# Fitting a minibinder to a cupin domain

## The starting design and how it sits

The starting design is a helical minibinder of 81 residues, and its target is a cupin domain-containing protein from Pseudomonadota.

Target sequence: MYRHALATLVLTGIAISNAACAQTIKPIKASASDLAGAIFARGDAAKQDAAPGHDADAVTFTSTDTAFQTGVYRSGPSHEEIAGPQGLPYNEFLYFLSGSVKLTSSDGSVMVVKTGEAVTLPKGWTGHFDTPGYTKLYATYNPDDAKPSPSASQPPAAAR

Starting binder sequence: SSDAERAKAILRVLKSSKASEQMGRYMRITLGWVIDGYMPLEDAFAKLVNIFGDEFKDFLRTLYEAVTDPELRALIEKFLQ

A model of the two together, with the target as the first chain:
């Protein structure tokens, strides 16, 4: 009558011993409170304390190959030039949670993106940003600069 | 010190430096690869110079004044030539 309880405990113990291989991939949520700014106070954000400016970067997900990131970013007032040899080094989709940005492309065309609006900045874009400050929800994608294979990072050898 | 330890030191300097969002993000990813053993630090510097040009070289000038590791300083000098 009561022997069934002991067998159940043994099976439960075995399942626990495989925890490293049995971890379920879980969805990752940013709550409304997180999006309102609570995410920047948590110790697990990738960037919390930009230099004495007000920038913060709370990365919510990085893919295993590092080609894809999502997160929440806060900017203080700024002007930034995207004029490097490659232009913008990744594709970015972004949605403005607060504030705004004025985007000026290198041909002089101007676009203002405001709270409640989204924009996609394609890889290779050149121009500049002007902003009084903003908070954005973002996704970045750059498969061309994905994490190199482990064999590409071998220690230096004397034959080199 | 190792490339991984040097990359960690660079990331500490980056936290207090004025860098564009784009360069800061890319540096954290690329130096993360160095820390995890997927690439040598010199290859990370070459990639960052190729993508960011003078902005990264300006960061290297700041880094040079902030660090004392002779091998790291020599590497910075190589990329500021």
């Amino acid at each position: 009558m009561y022997r069934h309880a002991l067998a159940t405990l043994v099976l439960t113990g075995i399942a626990i011993s495989n925890a490293a291989c049995a971890q379920t991939i879980k969805p990752i949520k940013a709550s409304a409170s997180d999006l309102a700014g609570a995410i920047f106070a948590r110790g697990d954000a990738a960037k919390q304390d930009a230099a004495p400016g007000h920038d913060a970067d709370a990365v919510t997900f990085t893919s295993t190959d590092t080609a894809f990131q999502t997160g929440v970013y806060r900017s203080g007032p700024s002007h930034e030039e995207i004029a490097g040899p490659q232009g913008l080094p990744y594709n970015e989709f972004l949605y403005f949670l607060s504030g705004s940005v004025k985007l000026t492309s290198s041909d002089g065309s101007v676009m203002v993106v405001k709270t409640g609006e989204a924009v996609t900045l394609p890889k290779g874009w050149t121009g500049h940003f002007d902003t009084p400050g903003y908070t954005k929800l973002y996704a970045t994608y750059n498969p061309d600069d994905a994490k190199p294979s482990p064999s590409a990072s071998q220690p230096p050898a004397a034959a080199r | 010190s190792s490339d991984a330890e040097r990359a960690k030191a660079i990331l500490r300097v980056l936290k207090s430096s004025k860098a564009s969002e784009q360069m800061g993000r890319y540096m954290r990813i690329t130096l993360g690869w160095v820390i995890d053993g997927y690439m040598p630090l010199e290859d990370a510097f070459a990639k960052l110079v190729n993508i960011f040009g003078d902005e990264f070289k300006d960061f290297l000038r700041t880094l040079y004044e902030a660090v004392t590791d002779p091998e790291l300083r020599a590497l910075i000098e190589k990329f500021l030539q």

All structures and binding effects here are computed predictions, so experiments might tell a different story.

The binder's second helix supplies most of the interface. Its Glu21 forms a salt bridge with target Lys136, while its Arg25 and Arg28 pair with target Asp57. Binder Tyr26 lies against target Pro89 and Asp145, and binder Trp33 rests along the target loop from Asp145 to Pro148. From the third helix, Lys47 pairs with target Asp145, while the binder's Ile51 and Phe52 lean on target Pro89.

Each candidate is a mutation of the current lead, meaning the best design so far.

## The second helix and its neighbours

Is Val49Leu a mutation to regret, as far as binding goes? Not really; predicted binding is about the same. Binder Val49, in the third helix, only grazes target Pro85, and the longer leucine finds no lasting partner. The starting design remains the current lead.

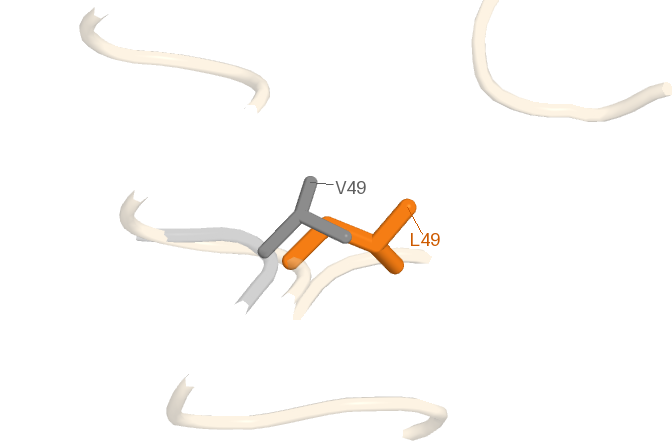
Val49Leu is shown with the old side chain in gray and the new one in orange; target residues are blue in close-ups, though none is near enough to appear here. These views use one predicted model apiece and draw its polar contacts as dashes; the text follows the consensus of the predictions, so the two can differ.

Does Tyr26Gln strengthen the binder's hold on the target? Yes, it is predicted to. Like the tyrosine, the glutamine touches target Pro89 and hydrogen-bonds to Asp145, but it now nestles against target Tyr90 instead of pressing on Asp145. Binder Ile51 loses contact with target Gln86. A slimmer, flexible polar group may suit this spot better than a rigid ring. Tyr26Gln is carried forward.

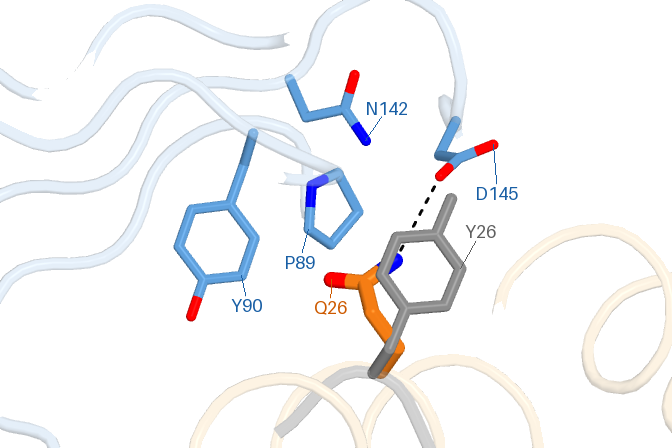
Tyr26Gln is shown with target Pro89, Tyr90, Asn142 and Asp145.

Would Arg25Val make the binder better? Probably not; predicted binding is far worse. In the current lead, the arginine forms a salt bridge with target Asp57, hydrogen-bonds to Gln69, Tyr90 and Tyr138, and lies against those tyrosines and Thr140. Valine is short, uncharged and has no side-chain hydrogen-bond donor. This candidate cannot be placed reliably on the target, so its contacts are unknown.

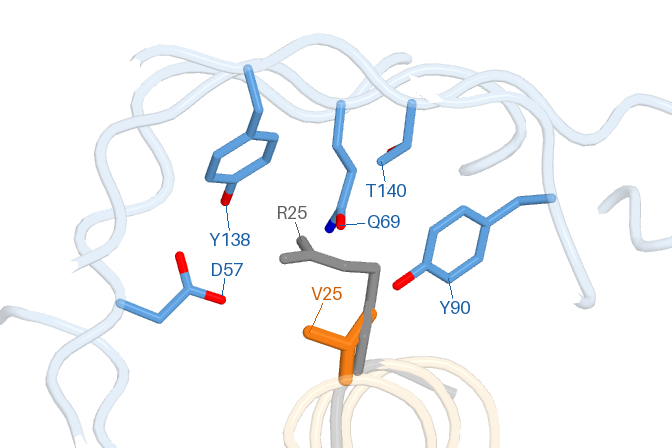
Arg25Val is laid onto the earlier design's pose, beside target Asp57, Gln69, Tyr90, Tyr138 and Thr140.

## The rim and centre of the interface

Would Arg12Glu be a regrettable choice for binding? Not really; the prediction hardly moves. Neither side chain makes a stable target contact from this site in the first helix, which probably explains why even a charge reversal is tolerated. The mutation is not kept.

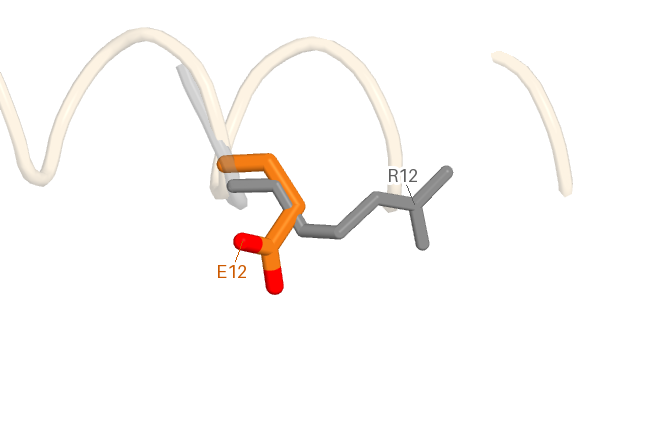
Arg12Glu is shown with no target residue close enough to draw.

Does Phe52Ile tighten the binder's grip? No, modelled binding stays roughly where it is. The phenylalanine rests on target Pro89, whereas isoleucine only brushes Gly84, Pro85 and Pro89. Binder Lys47 trades its salt bridge with target Asp145 for a hydrogen bond to the Asp144 backbone, binder Ile29 meets target Asp145, and binder Gln22 leaves target Tyr90. These changes may cancel out, and Phe52 stays.

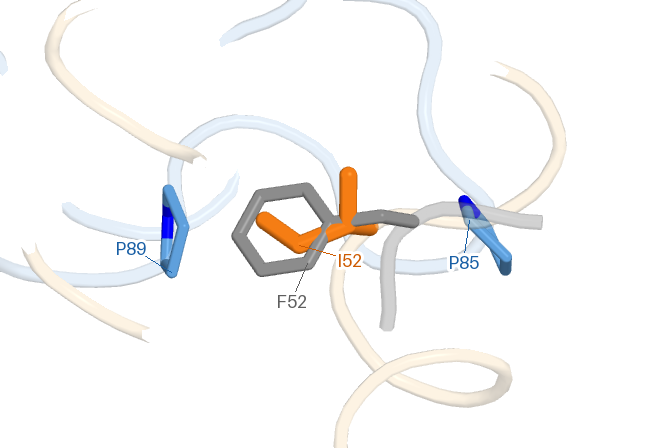
Phe52Ile is shown with target Pro85 and Pro89.

Would Ser16Met improve the binder? Probably not; it looks unchanged in the prediction. Neither serine nor the longer methionine engages the target steadily from the first helix. Binder Gln22 loses a contact with target Leu88 at no apparent cost, and the current lead stands.

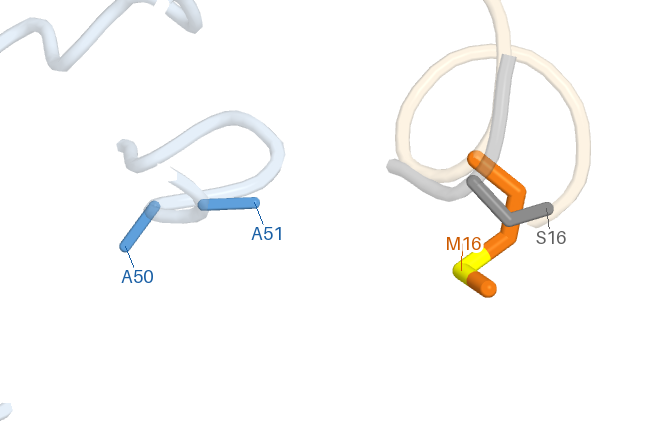
Ser16Met is shown with target Ala50 and Ala51.

Is there reason to regret Tyr38Glu? Not really; computed binding is much the same. The tyrosine, in a binder loop, lies against target Lys147 and Pro150, and glutamate keeps only the Lys147 contact. Elsewhere, the binder backbone around Lys15 gains hydrogen bonds to target Gln48 and Asp49, with no net benefit. Tyr38 stays.

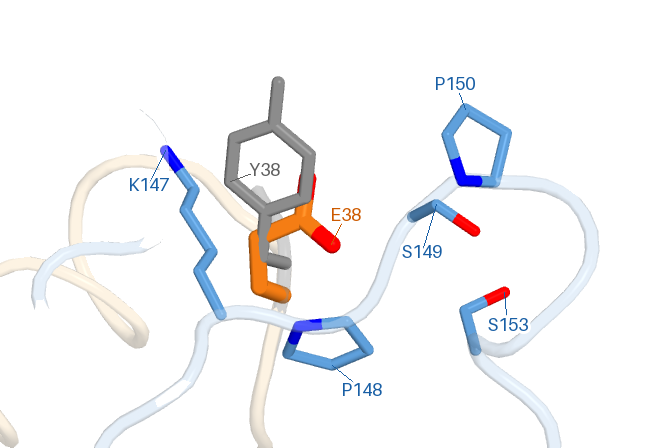
Tyr38Glu is shown with target Lys147, Pro148, Ser149, Pro150 and Ser153.

Does Arg25Met strengthen the hold on the target? No, predicted binding gets far weaker, and no trustworthy bound arrangement emerges. Methionine is long and flexible, but it cannot reproduce arginine's salt bridge to target Asp57 or its hydrogen bonds to Gln69, Tyr90 and Tyr138. Together with the valine result, this suggests that length cannot replace the charged tip.

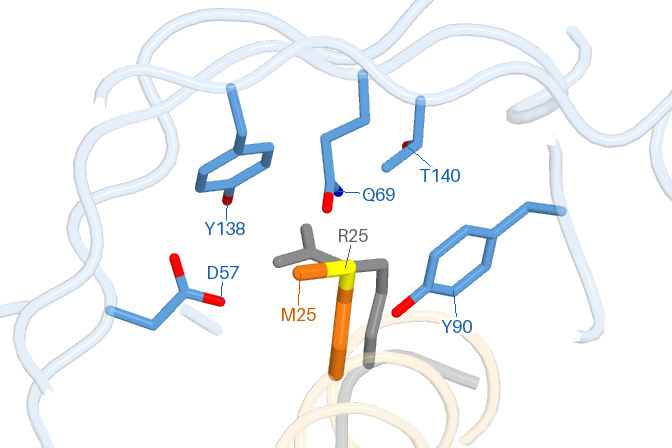
Arg25Met is laid onto the earlier design's pose, beside target Asp57, Gln69, Tyr90, Tyr138 and Thr140.

Would Pro40Ser make a better binder? Probably not; binding is expected to stay about level. Serine allows more backbone freedom than proline, but neither keeps a contact with the target from this binder loop. Binder Lys47 sits less snugly on target Asp145, and the mutation is left behind.

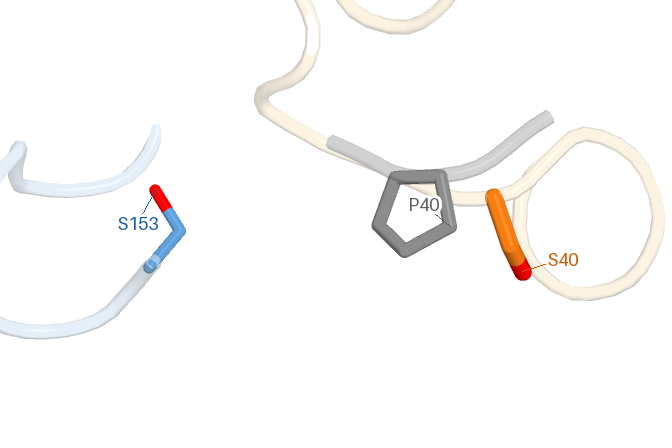
Pro40Ser is shown with target Ser153.

Would ordering Asn50Tyr be cause for regret? Not really; predicted binding is essentially unchanged. In the third helix, a backbone hydrogen bond with target Gln86 gives way to the tyrosine resting against that residue. Hydrogen bonds appear elsewhere, to target Gln48, Asp49 and Tyr134, yet the current lead holds. Extra contacts need not mean a better design.

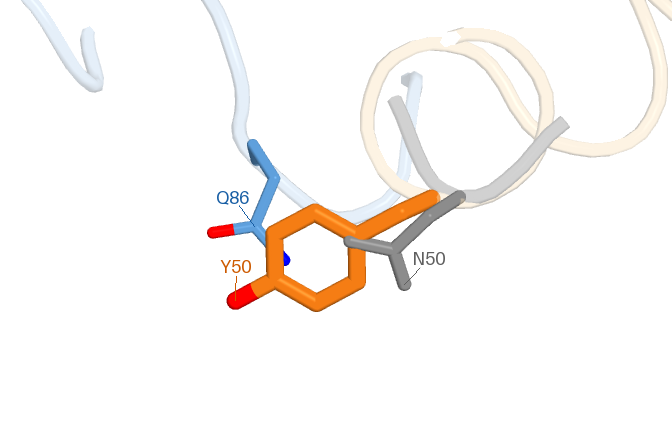
Asn50Tyr is shown with target Gln86.

## Charge pairs and the surfaces beside them

Does Glu21Tyr give the binder a firmer hold? No, modelled binding is far weaker. Both side chains touch target Tyr73, but tyrosine gives up the salt bridge with Lys136 and a backbone hydrogen bond with Glu80. The binder shifts, and its Arg25 loses the salt bridge to target Asp57. The glutamate seems to help align the helix, which may outweigh any repulsion from nearby target Glu92.

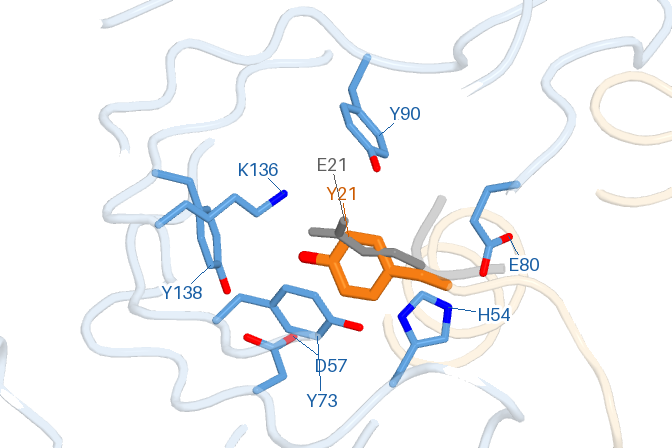
Glu21Tyr is shown with target residues including Asp57, Tyr73, Glu80 and Lys136.

Would Lys47Arg make the binder better? Probably, yes; predicted binding improves. Arginine preserves lysine's salt bridge with target Asp145 and adds a hydrogen bond to the backbone of Asp144. Binder Ile29 also settles against target Asp145. Arginine's broad guanidinium group can serve neighbouring acceptors at once, a plausible source of the gain. Lys47Arg joins Tyr26Gln in the current lead.

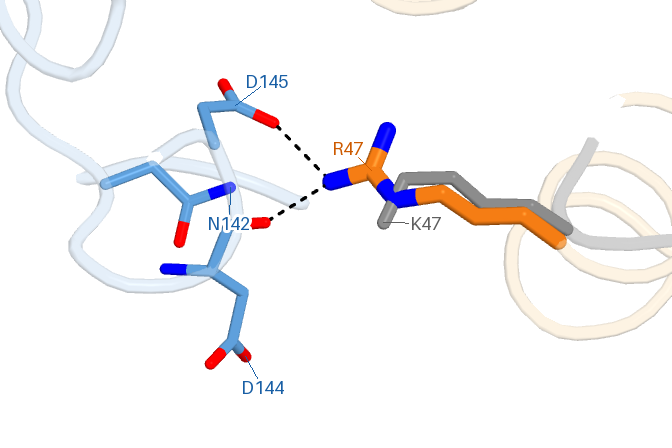
Lys47Arg is shown with target Asn142, Asp144 and Asp145.

Is Ile51Tyr a mutation to regret? Probably; computed binding gets far worse. Tyrosine keeps isoleucine's contact with target Pro89, reaches Asp145 and hydrogen-bonds to Asn142. However, binder Arg47 loses its bond to the target Asp144 backbone, and binder Ile29 comes away from target Asp145. The bulky ring may crowd a patch that other side chains already serve well, and it is not kept.

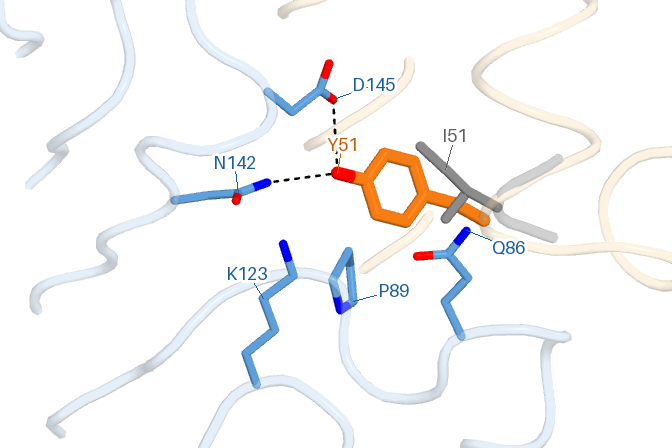
Ile51Tyr is shown with target Gln86, Pro89, Lys123, Asn142 and Asp145.

## Along the second helix

Does Arg25Leu strengthen binding? No, it is predicted to be far weaker, and the binder has no dependable placement. Leucine could in principle cover target Tyr90 and Tyr138, but it cannot replace arginine's bonds to Asp57, Gln69 and Tyr138. Valine, methionine and leucine differ in shape, so their shared lack of charge and hydrogen-bond donors is the likeliest explanation.

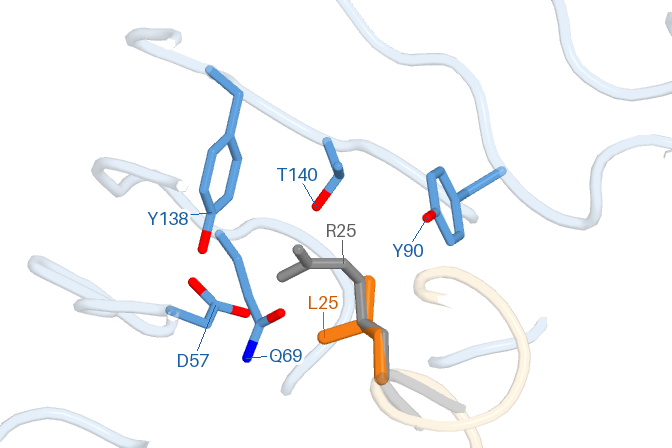
Arg25Leu is laid onto the earlier design's pose, beside target Asp57, Gln69, Tyr90, Tyr138 and Thr140.

Would Trp33Tyr improve the binder? Probably not; the prediction is far worse. Tyrosine retains the hydrogen bond to target Thr66 but loses tryptophan's contact with Asp145, Ala146, Lys147 and Pro148. The binder moves, and its Arg47 lets go of the target Asp144 backbone. The broad indole surface appears to matter beyond its hydrogen bond, and Trp33 stays.

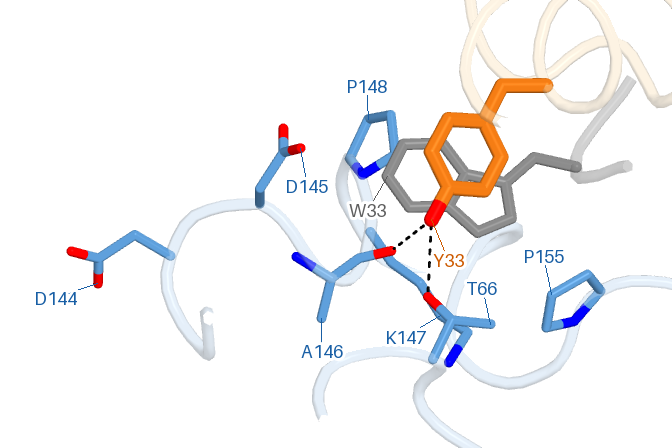
Trp33Tyr is shown with target Thr66, the stretch from Asp144 to Pro148, and Pro155.

Would Ser20Phe be a choice to regret? Probably; predicted binding falls sharply. The serine, in the loop before the second helix, just skims target Glu80, and phenylalanine makes only glancing contact with Asp55, Tyr73 and Glu80. The binder changes position: its Gln22 trades close contact with target Pro89 and Tyr90 for hydrogen bonds, and its Arg25 loses the bond to target Gln69. The ring may displace the helix without finding a seat of its own. The current lead keeps serine.

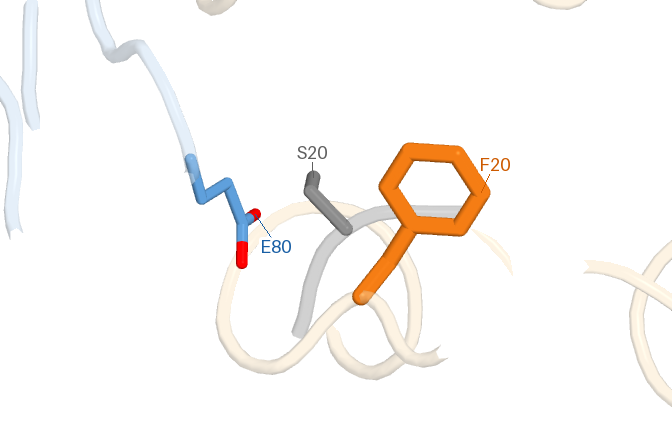
Ser20Phe is shown with target Glu80.

Does Ile29Arg strengthen the binder's hold? Yes, modelled binding is stronger. Isoleucine simply rests against target Asp145. Arginine keeps that contact, adds a salt bridge to the same residue and hydrogen-bonds to the backbone of target Thr66. Binder Arg25 switches a hydrogen bond from target Gln69 to Tyr90, which binder Gln22 no longer touches. Giving the aspartate a positive partner in place of a nonpolar one probably explains the gain, and Ile29Arg is kept.

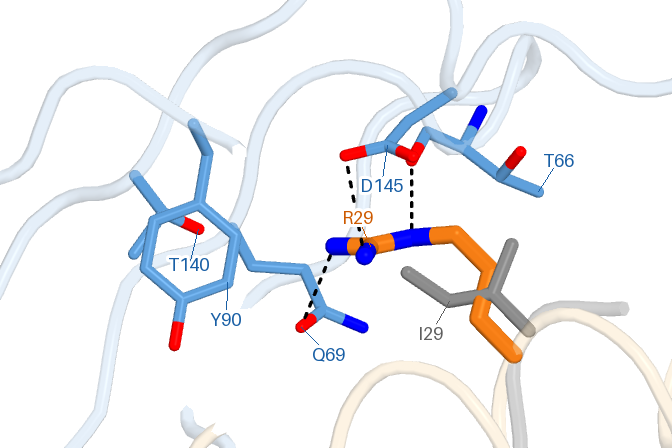
Ile29Arg is shown with target Thr66, Gln69, Tyr90, Thr140 and Asp145.

## The whole interface

The best design carries Tyr26Gln, Ile29Arg and Lys47Arg. It is predicted to bind far better than the starting design, and its interface is modelled with confidence.

Final binder sequence: SSDAERAKAILRVLKSSKASEQMGRQMRRTLGWVIDGYMPLEDAFARLVNIFGDEFKDFLRTLYEAVTDPELRALIEKFLQ

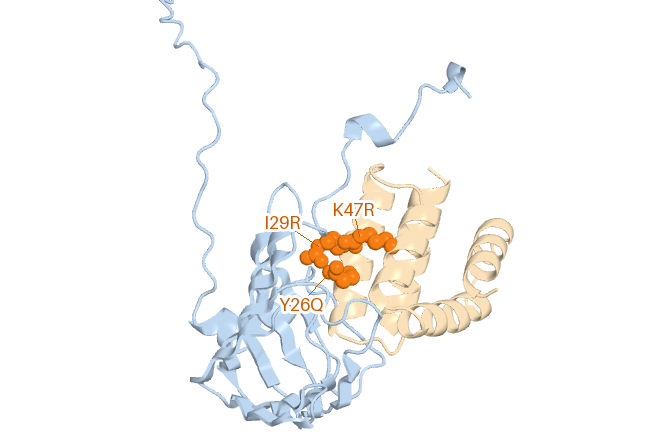
The final complex is shown with the target in pale blue, the binder in pale orange, and the side chains from Tyr26Gln, Ile29Arg and Lys47Arg as orange spheres.

The predictions favor a binder anchored through its second helix. Position 25 needs arginine's charge and hydrogen bonds, facing target Asp57, Tyr90 and Tyr138. Binder position 21 favors an acidic partner for target Lys136, and position 33 favors tryptophan's broad ring along the target loop from Asp145 to Pro148.

Every retained mutation contacts target Asp145. Around it, the predictions favor flexible polar or positive side chains on the binder: glutamine at 26 and arginines at 29 and 47, with the arginines also reaching the target backbone.

The substitutions tried at binder positions 12, 16, 38, 40, 49, 50 and 52 make little predicted difference. The changes the predictions warn against are a nonpolar side chain at 25, tyrosine in place of Glu21 or Trp33, and bulky aromatic rings at 20 and 51, where the smaller serine and isoleucine are preferred.